Interviewer: How does an antibody grip a surface with so little to hold? This site on a TIGR03792 family protein from Rhodobacterales consists of alanine-rich helices and a short loop, with small nonpolar side chains, scattered polar groups and no charged side chain to pair with.

The target sequence is: MVIEHLTVRVPLSLQAAYLANDAAIWTATLAAQPGFISKETWRDAATPEMLHLIIRWASRDQWKAVPRATLEATESAFAAALGQSIPIQSCTDLDVLTPVA

The starting antibody Fv is: VH: QVQLQQSGAELVKPGASVKLSCKASGYTFTDYGINWVRQRPEQGLEWIGWIFINDGKTQYNEKFKGKATLTTDTSSSTAYMQLSRLTSEDSAVYFCARGSGADDRIYWGQGTLVTVSA VL: DIVMTQSPATLSVTPGDRVSLSCRASQSIIFFLHWYQQKSHESPRLLIKYTKTLVSGIPSRFSGSGSGSDFTLSINSVEPEDVGVYYCQNQFLLPWTFGAGTKLELK

Predicted starting complex, target first:
Amino acid sequence: MVIEHLTVRVPLSLQAAYLANDAAIWTATLAAQPGFISKETWRDAATPEMLHLIIRWASRDQWKAVPRATLEATESAFAAALGQSIPIQSCTDLDVLTPVA
Amino acid sequence: QVQLQQSGAELVKPGASVKLSCKASGYTFTDYGINWVRQRPEQGLEWIGWIFINDGKTQYNEKFKGKATLTTDTSSSTAYMQLSRLTSEDSAVYFCARGSGADDRIYWGQGTLVTVSA
Amino acid sequence: DIVMTQSPATLSVTPGDRVSLSCRASQSIIFFLHWYQQKSHESPRLLIKYTKTLVSGIPSRFSGSGSGSDFTLSINSVEPEDVGVYYCQNQFLLPWTFGAGTKLELK
Repeated sequence: MVIEHLTVRVPLSLQAAYLANDAAIWTATLAAQPGFISKETWRDAATPEMLHLIIRWASRDQWKAVPRATLEATESAFAAALGQSIPIQSCTDLDVLTPVA
Repeated sequence: QVQLQQSGAELVKPGASVKLSCKASGYTFTDYGINWVRQRPEQGLEWIGWIFINDGKTQYNEKFKGKATLTTDTSSSTAYMQLSRLTSEDSAVYFCARGSGADDRIYWGQGTLVTVSA
Repeated sequence: DIVMTQSPATLSVTPGDRVSLSCRASQSIIFFLHWYQQKSHESPRLLIKYTKTLVSGIPSRFSGSGSGSDFTLSINSVEPEDVGVYYCQNQFLLPWTFGAGTKLELK
């Protein structure tokens, strides 16, 4: 299991619209892809305009197999629905380590 | 009450340019994008492009690149579309529409008729 | 470009009829399909977004279904005020494209 960890800066006044459109467009699109497990959004306690998107994938191969055309189309639909561009500040690729019983 | 008031009908000659306006009221203009759509007789609806008011970013239907140019004037809450090198194929009604943003409604202007005639 | 194919081109109905309007995309648009109504001499009006989400203020007799490349708009009891042209739109893959429309008219 691997984590796609994204950060974005979203003004507080825009966060409700951001979360609603992210769920309806991005999360809905990714949930249809093989290997998608879950997505959570965390607000940074020290910097409340910073949102952390935590996406769990069954494997890195499945995450990286999402078609580029799907990603580009989804981002275009999301930006248009939001009426603004909110760039990703960082993307971190993480392995989930499981303790040995 | 959200309103998009479009400029009046245009009668122009082939090869000319025209600049259509779409004046917004009843909402915060910078919070929403503006889309432009063409409707030709018997040919239905065609999406031309959108523009974000907050940063001026645009996306065009490739078919209209070089034909349409989208701009805004935030001080007057007005979106513009310039159409260049007009031909008879450009005769149509042109709509502006506010995107949904955080609102689940889309508001349309009344349309502007452009007639290209020799 | 995604071609959106609507059928039938014209549908003649009697008030009270249950009707279904078809829309097909030339490739998958997942669920990013919107339905618009345009009455004579008016601007289009959004009825349904994302395949099946009814827009606030639209009568509950309208519903949407489908996924992938095949979509349906249903009106469970047509009223005289429903006369007009209905368009589907791909709003997923650029350029966003509309179907040619289905004209709904009274017999």

Designer: The available tools are close packing and hydrogen bonds. Every structure and binding outcome here is a computed prediction, with nothing measured. Numbering runs sequentially along each chain, without an antibody scheme. Each variant is compared with the parent, the best design so far.

Interviewer: What does light-chain Phe31→Ile do?

Designer: It ranks lower. Phe31, in CDR-L1, rests on target Ala28, whereas with Ile the complex has no reliable predicted pose. The broad ring may supply coverage that this parent needs.

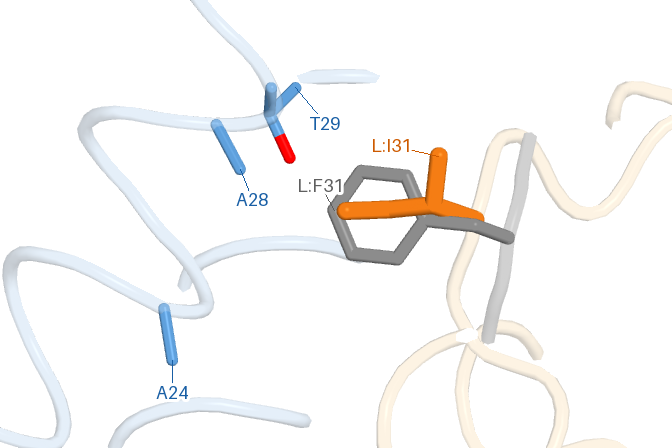
Light-chain Phe31→Ile is shown near target Ala24, Ala28 and Thr29, with the old side chain gray, the new one orange and target residues blue. The close-ups each come from a single predicted structure, whose polar contacts are dashed; the description keeps to bonds found in a majority of the models.

Interviewer: And heavy-chain Phe52→Ile?

Designer: The calculation strongly disfavors it. This CDR-H2 ring covers target Ala79, Ala80, Gly83 and Gln84, where a helix runs into the loop. With Ile, the placement becomes uncertain. Ile branches right beside the backbone, which may fit that corner poorly.

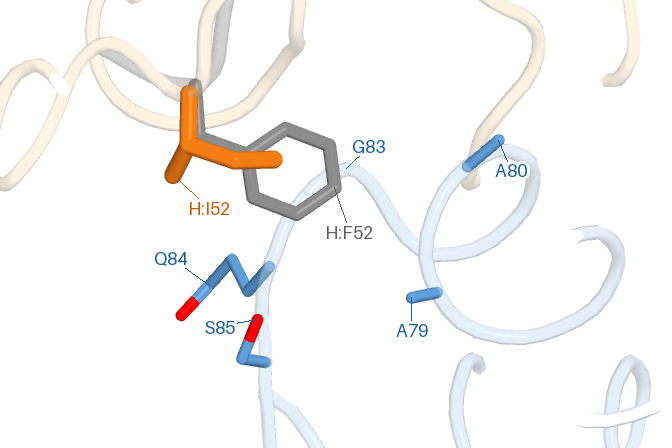
Heavy-chain Phe52→Ile is laid onto the parent's pose beside target Ala79, Ala80 and Gly83 to Ser85.

Interviewer: What about light-chain Gln91→Phe?

Designer: The modelled interaction gets stronger, and this becomes the parent. Gln91, in CDR-L3, only grazes target Ala77, while Phe lies against both Ala77 and Ala81. Alanine methyl groups offer an amide no hydrogen bonds, so a nonpolar ring plausibly suits them better.

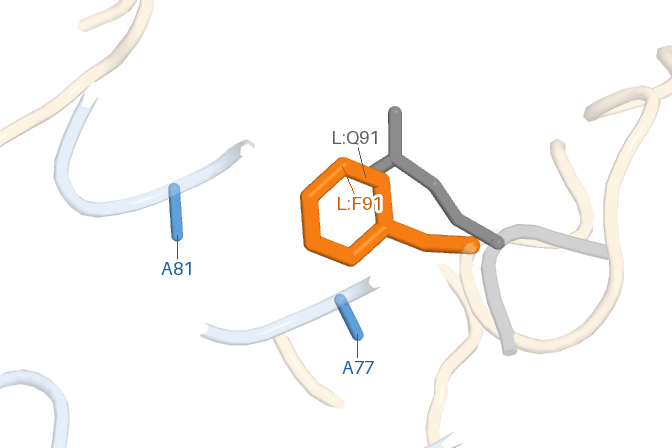
Light-chain Gln91→Phe is shown with target Ala77 and Ala81.

Interviewer: Suppose heavy-chain Lys57→Ser comes with light-chain Tyr50→Val?

Designer: That ranks far lower, with no dependable pose. In the parent, Lys57 in CDR-H2 just brushes target Ser85, and Tyr50 in CDR-L2 covers target Ala24 and Ile25. Val may be too short to replace the ring, though the swaps cannot be judged separately.

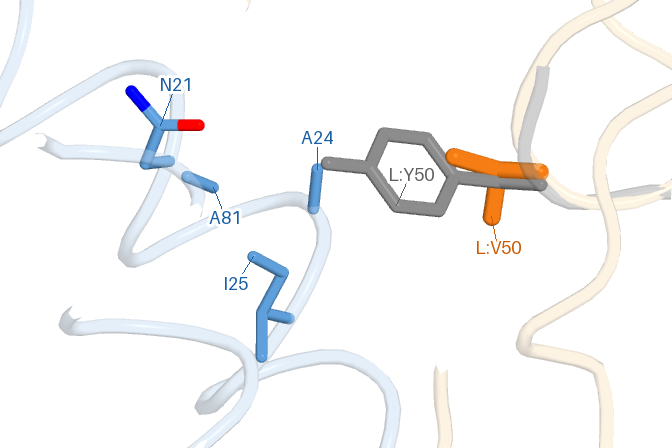
Light-chain Tyr50→Val is laid onto the parent's pose near target Asn21, Ala24, Ile25 and Ala81.

Interviewer: How does heavy-chain Gly33→Ser fare with light-chain Phe32→Asp?

Designer: The pair is heavily disfavored, and the model cannot settle on a complex. Gly33, in CDR-H1, lies at the edge of target Gly83, while Phe32 in CDR-L1 bridges target Ile25 and Ala77. Burying a carboxylate against those nonpolar groups would be costly, although Ser could also crowd the loop.

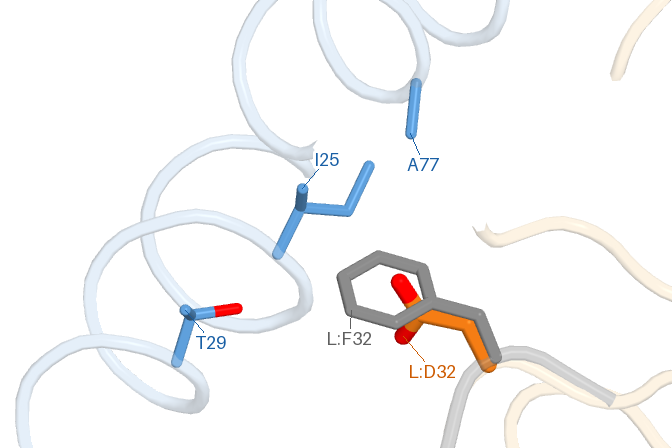
Light-chain Phe32→Asp is laid onto the parent's pose near target Ile25, Thr29 and Ala77.

Interviewer: And heavy-chain Asp55→Asn with light-chain Leu94→Pro?

Designer: This variant ranks much lower, also without a trustworthy pose. Asp55 in CDR-H2 has no consistent target contact, and Leu94 in CDR-L3 merely skims target Ser76. Such light contacts explain little, but proline may distort its loop.

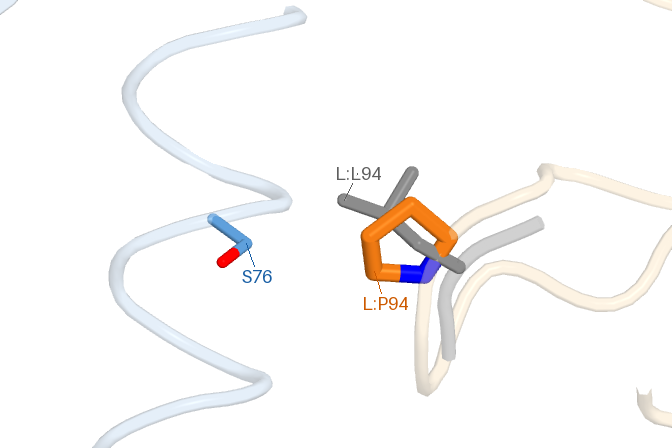
Light-chain Leu94→Pro is shown beside target Ser76.

Interviewer: What happens with heavy-chain Thr30→Ile?

Designer: The ranking is essentially unchanged, so the parent stays. Either side chain at this CDR-H1 position scarcely reaches target Gln84, leaving the added nonpolar surface little to cover.

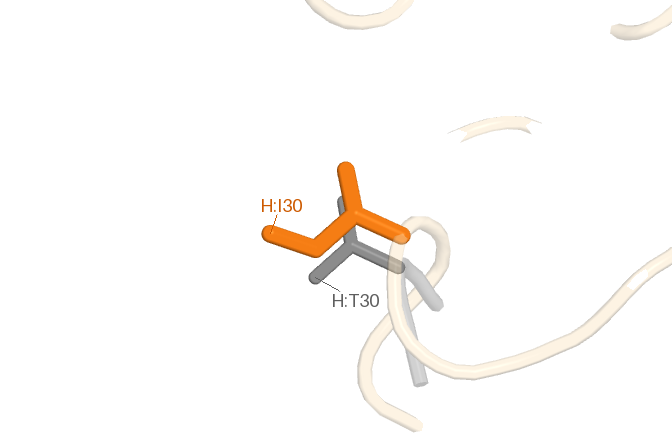
Heavy-chain Thr30→Ile is shown, with no target residue close enough to be drawn.

Interviewer: What if heavy-chain Phe52→Ile is paired with light-chain Trp96→Phe?

Designer: It ranks lower. Ile52 keeps target Gly83 and Gln84 but gives up Ala79 and Ala80, while Phe96 in CDR-L3 meets target Ala80 as Trp does. Heavy-chain Trp50 picks up target Ala79, and heavy-chain Thr30, through its backbone, and Asp55 gain hydrogen bonds to target Gln84 and Ser85 respectively. These gains apparently do not make up for the swaps.

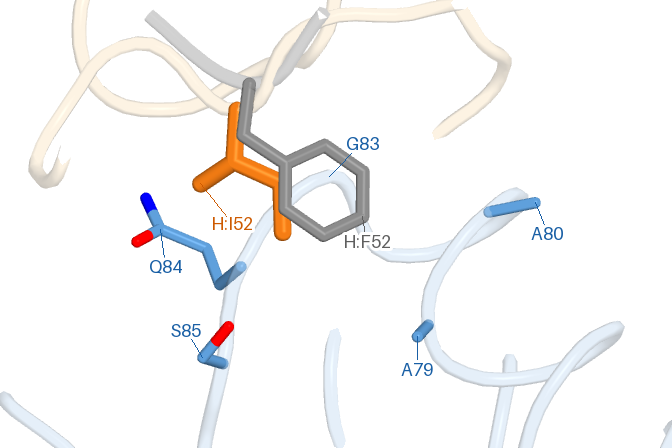
Heavy-chain Phe52→Ile is shown with target Ala79, Ala80 and Gly83 to Ser85.

Interviewer: And heavy-chain Phe52→Leu with light-chain Leu93→Tyr?

Designer: The calculation favors this pair, and both swaps carry forward. Leu52 retains target Ala79, Gly83 and Gln84, trading Ala80 for Ser85. Tyr93 in CDR-L3 sits on target Ala73, as Leu does. Light-chain Phe92 gains target Thr74 and light-chain Trp96 gains Ser76, while heavy-chain Asn54 loses its hydrogen bond to target Gln84 and heavy-chain Ala102 eases off Ala17. Leu branches farther out than Ile and may follow the corner better, but neither swap can take sole credit.

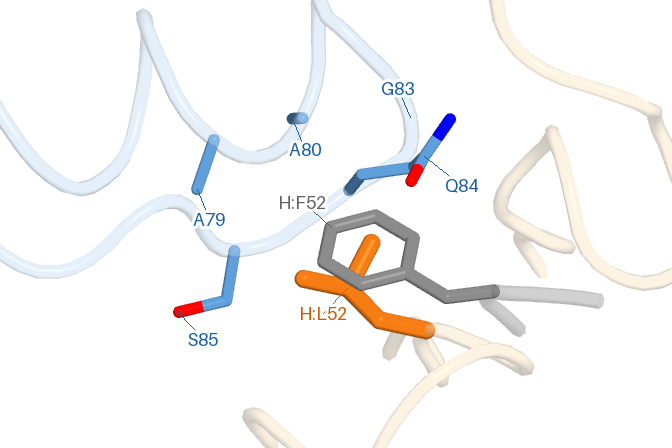
Heavy-chain Phe52→Leu is shown with target Ala79, Ala80 and Gly83 to Ser85.

Interviewer: What does heavy-chain Asn54→Pro do?

Designer: The modelled interaction gets much weaker. Both residues lie against target Gln84, so the contacts do not account for it. Proline may strain the CDR-H2 turn, and it has no amide to offer the glutamine.

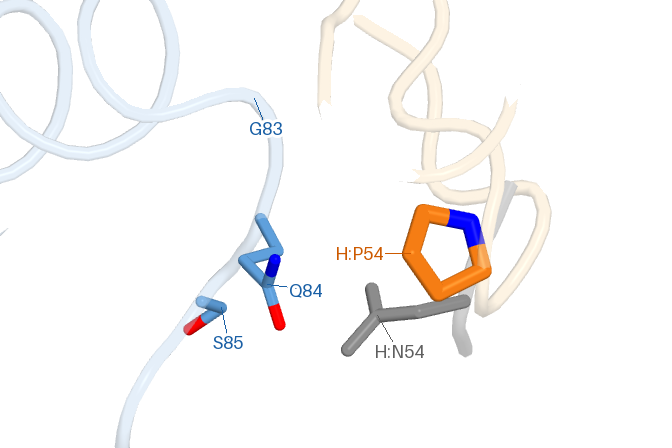
Heavy-chain Asn54→Pro is shown with target Gly83, Gln84 and Ser85.

Interviewer: How about light-chain Leu94→Phe?

Designer: It ranks about level with the parent and is not kept. Phe makes fuller contact with target Ser76, and heavy-chain Ser100 gains a backbone hydrogen bond with the backbone of target Gly83. Covering a small polar residue with a ring may simply earn little.

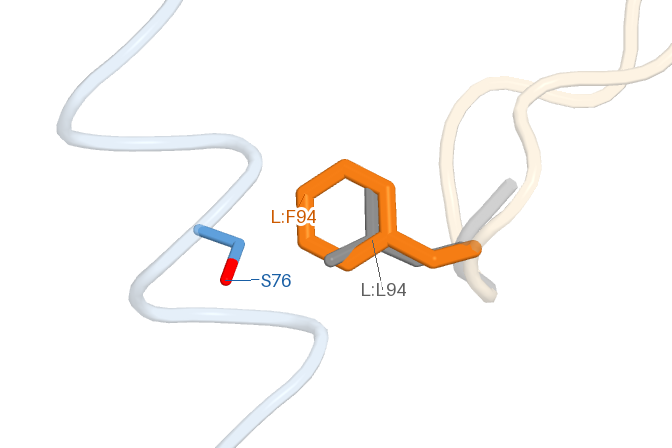
Light-chain Leu94→Phe is shown beside target Ser76.

Interviewer: Then heavy-chain Lys57→Tyr with light-chain Phe92→His?

Designer: That is strongly disfavored, and no convincing pose emerges. Lys57 is marginal at target Ser85, but Phe92 in CDR-L3 covers target Ala73 and Thr74. The smaller, more polar His may suit those methyl groups poorly, though Tyr57 could contribute too.

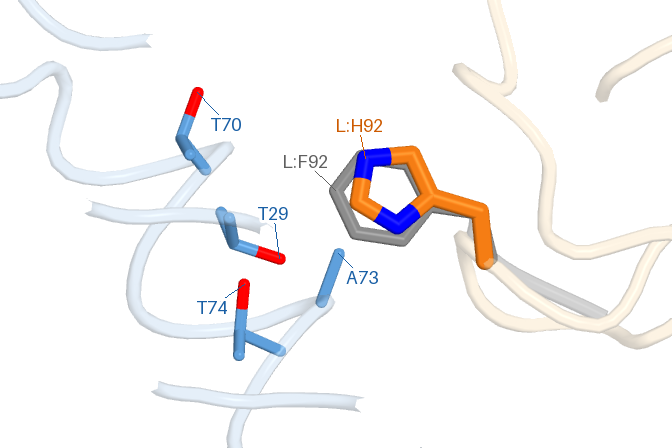
Light-chain Phe92→His is laid onto the parent's pose near target Thr29, Thr70, Ala73 and Thr74.

Interviewer: And heavy-chain Leu52→Ile with light-chain Trp96→Thr?

Designer: The ranking falls a long way, and the pose is unresolved. Leu52 lines the target's helix end and loop, while Trp96 spans target Ser76 and Ala80. Thr is probably too small for that span, and Ile52 appears only in lower-ranking variants.

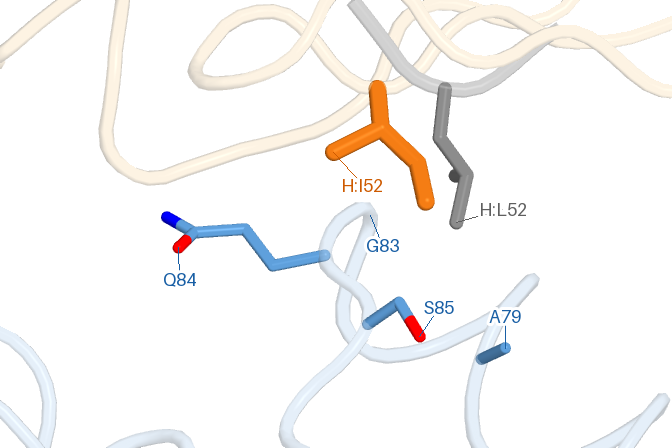
Heavy-chain Leu52→Ile is shown with target Ala79 and Gly83 to Ser85.

Interviewer: What about heavy-chain Ser100→Val with light-chain Tyr50→Trp?

Designer: Together they rank far lower. Ser100 in CDR-H3 hydrogen-bonds to the backbone of target Ala81, which Val, lacking a hydroxyl, only brushes. Trp50 keeps Tyr's contact with target Ile25. Heavy-chain Ala102 gains target Ala17 and light-chain Phe91 gains Ala80, but light-chain Phe92 loses Thr74. Either the missing bond or the bulkier ring could be responsible.

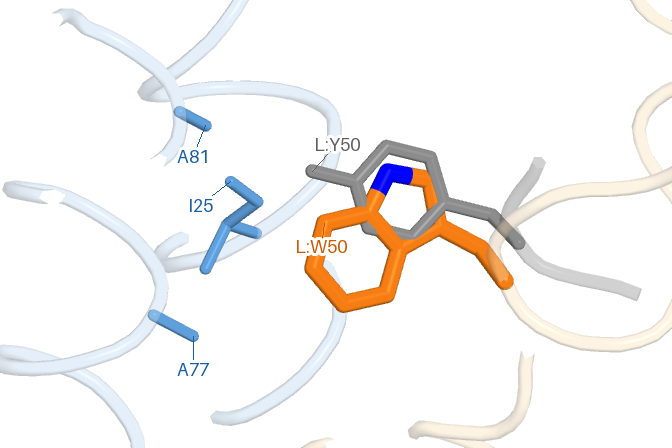
Light-chain Tyr50→Trp is shown near target Ile25, Ala77 and Ala81.

Interviewer: And heavy-chain Asn54→Gly with heavy-chain Ala102→Phe?

Designer: The predicted interaction is much weaker. Gly54 leaves target Gln84 and only grazes Gly83. Phe102 in CDR-H3 rests on target Leu14 and Ala17, where Ala hardly reaches Ala17. However, heavy-chain Leu52 loses target Ser85 and light-chain Trp96 loses Ser76, suggesting that the new peripheral packing cannot offset a looser fit elsewhere.

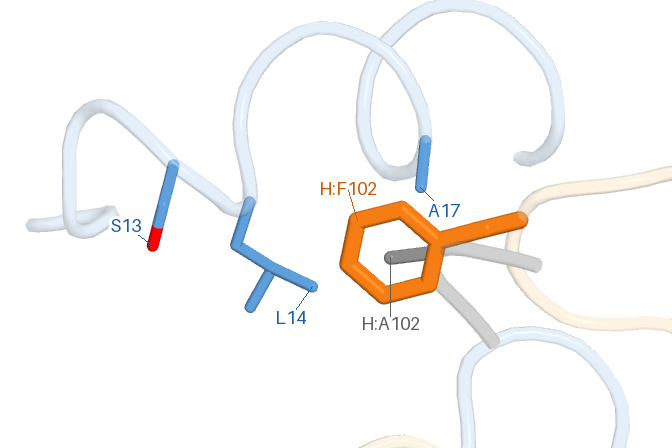
Heavy-chain Ala102→Phe is shown with target Ser13, Leu14 and Ala17.

Interviewer: How does heavy-chain Asp31→Ser do with heavy-chain Leu52→Pro?

Designer: The calculation disfavors it by a wide margin. Asp31 in CDR-H1 skirts target Leu82, Gly83 and Gln84, and Ser skirts only Leu82. Pro52 lets go of target Ala79 and Ser85 and hardly meets Gly83 and Gln84. Although heavy-chain Trp50 gains target Gly83, the corner seems left underfilled.

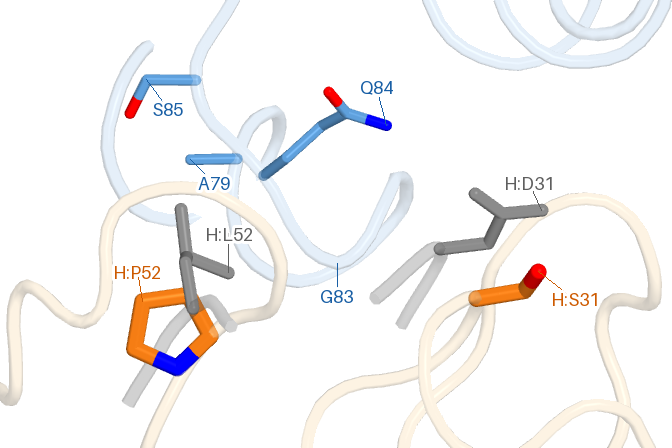
Heavy-chain Leu52→Pro and Asp31→Ser are shown with target Ala79 and Gly83 to Ser85.

Interviewer: What about heavy-chain Ala102→Gly with light-chain Phe31→Ile?

Designer: This ranks higher and becomes the parent. Gly102 stays marginal at target Ala17, and Ile31 takes over Phe's contact with target Ala28. The gains lie elsewhere: heavy-chain Gln59 hydrogen-bonds to target Ser76, the heavy-chain Gly101 backbone bonds to target Asn21, and light-chain Ile30 meets target Thr29. Glycine may let CDR-H3 settle differently. Since Ile31 alone ranks lower in the starting design, its effect seems to depend on its surroundings.

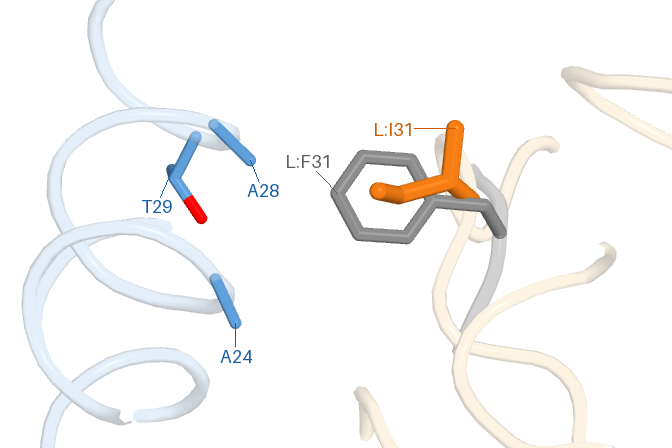
Light-chain Phe31→Ile is shown with target Ala24, Ala28 and Thr29.

Interviewer: And heavy-chain Gly99→Asn with light-chain Tyr93→Glu?

Designer: That ranks far lower. Gly99 in CDR-H3 only skims target Ala80, whereas Asn hydrogen-bonds to the backbone of target Ala81 and Leu82. Heavy-chain Lys57 also bonds to target Ser85. But Glu93 largely withdraws from target Ala73, heavy-chain Leu52 loses Ala79, light-chain Phe92 loses Thr74, and heavy-chain Gln59 loses its bond to Ser76. The new polar contacts appear to cost too much packing.

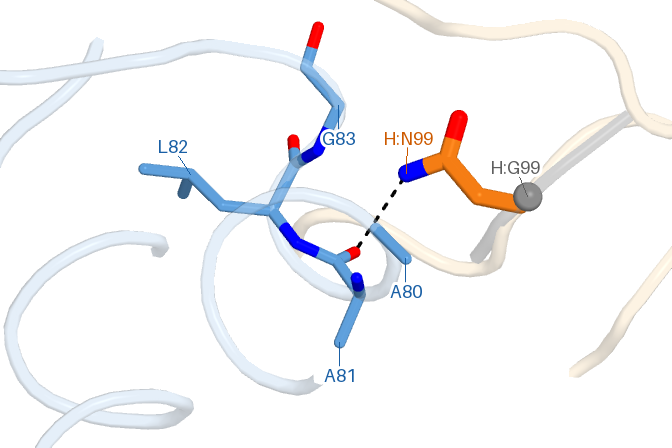
Heavy-chain Gly99→Asn is shown with target Ala80, Ala81, Leu82 and Gly83.

Interviewer: Which design comes out best overall?

Designer: The one combining heavy-chain Phe52→Leu and Ala102→Gly with light-chain Phe31→Ile, Gln91→Phe and Leu93→Tyr. It ranks far above the start, with a confidently predicted interface.

Its sequence is: VH: QVQLQQSGAELVKPGASVKLSCKASGYTFTDYGINWVRQRPEQGLEWIGWILINDGKTQYNEKFKGKATLTTDTSSSTAYMQLSRLTSEDSAVYFCARGSGGDDRIYWGQGTLVTVSA VL: DIVMTQSPATLSVTPGDRVSLSCRASQSIIIFLHWYQQKSHESPRLLIKYTKTLVSGIPSRFSGSGSGSDFTLSINSVEPEDVGVYYCQNFFYLPWTFGAGTKLELK

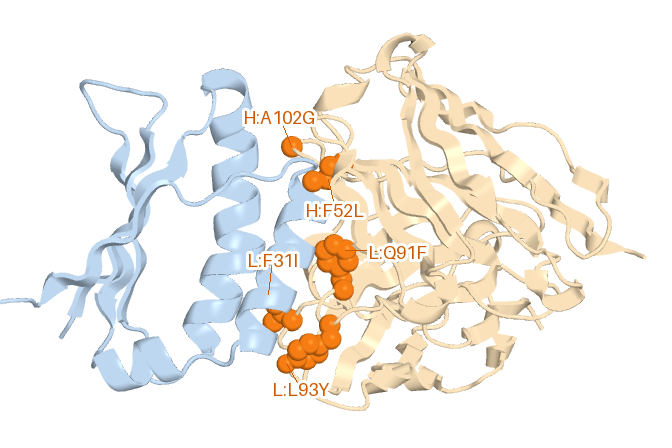
The whole final complex is shown with the target pale blue, the binder pale orange and side chains that differ from the start as orange spheres.

Interviewer: So what does this target want from a binder?

Designer: The predictions favor broad nonpolar coverage of its helices. Light-chain Phe91, Phe92, Tyr93 and Trp96, with heavy-chain Trp50, lay aromatic rings along the target helix from Thr70 to Ala81. Phe91 is the one gain traced to a single swap. Light-chain Ile30, Ile31, Phe32 and Tyr50 cover target Ala24, Ile25, Ala28 and Thr29.

At the target's loop, the predictions favor heavy-chain Leu52, or Phe, beside heavy-chain Asn54, which hydrogen-bonds to target Gln84 in the final model. Small CDR-H3 residues accompany a close approach, with the heavy-chain Gly101 backbone bonding to target Asn21 and Ala81, while heavy-chain Gln59 supplies a polar partner for target Ser76.

They disfavor Ile at heavy-chain position 52 and Pro at heavy-chain position 54. Paired swaps also caution against other prolines in the contact loops, acidic groups on the nonpolar patches, and much smaller replacements for light-chain Tyr50 or Trp96. Added contacts seem worthwhile only when most of the existing packing survives.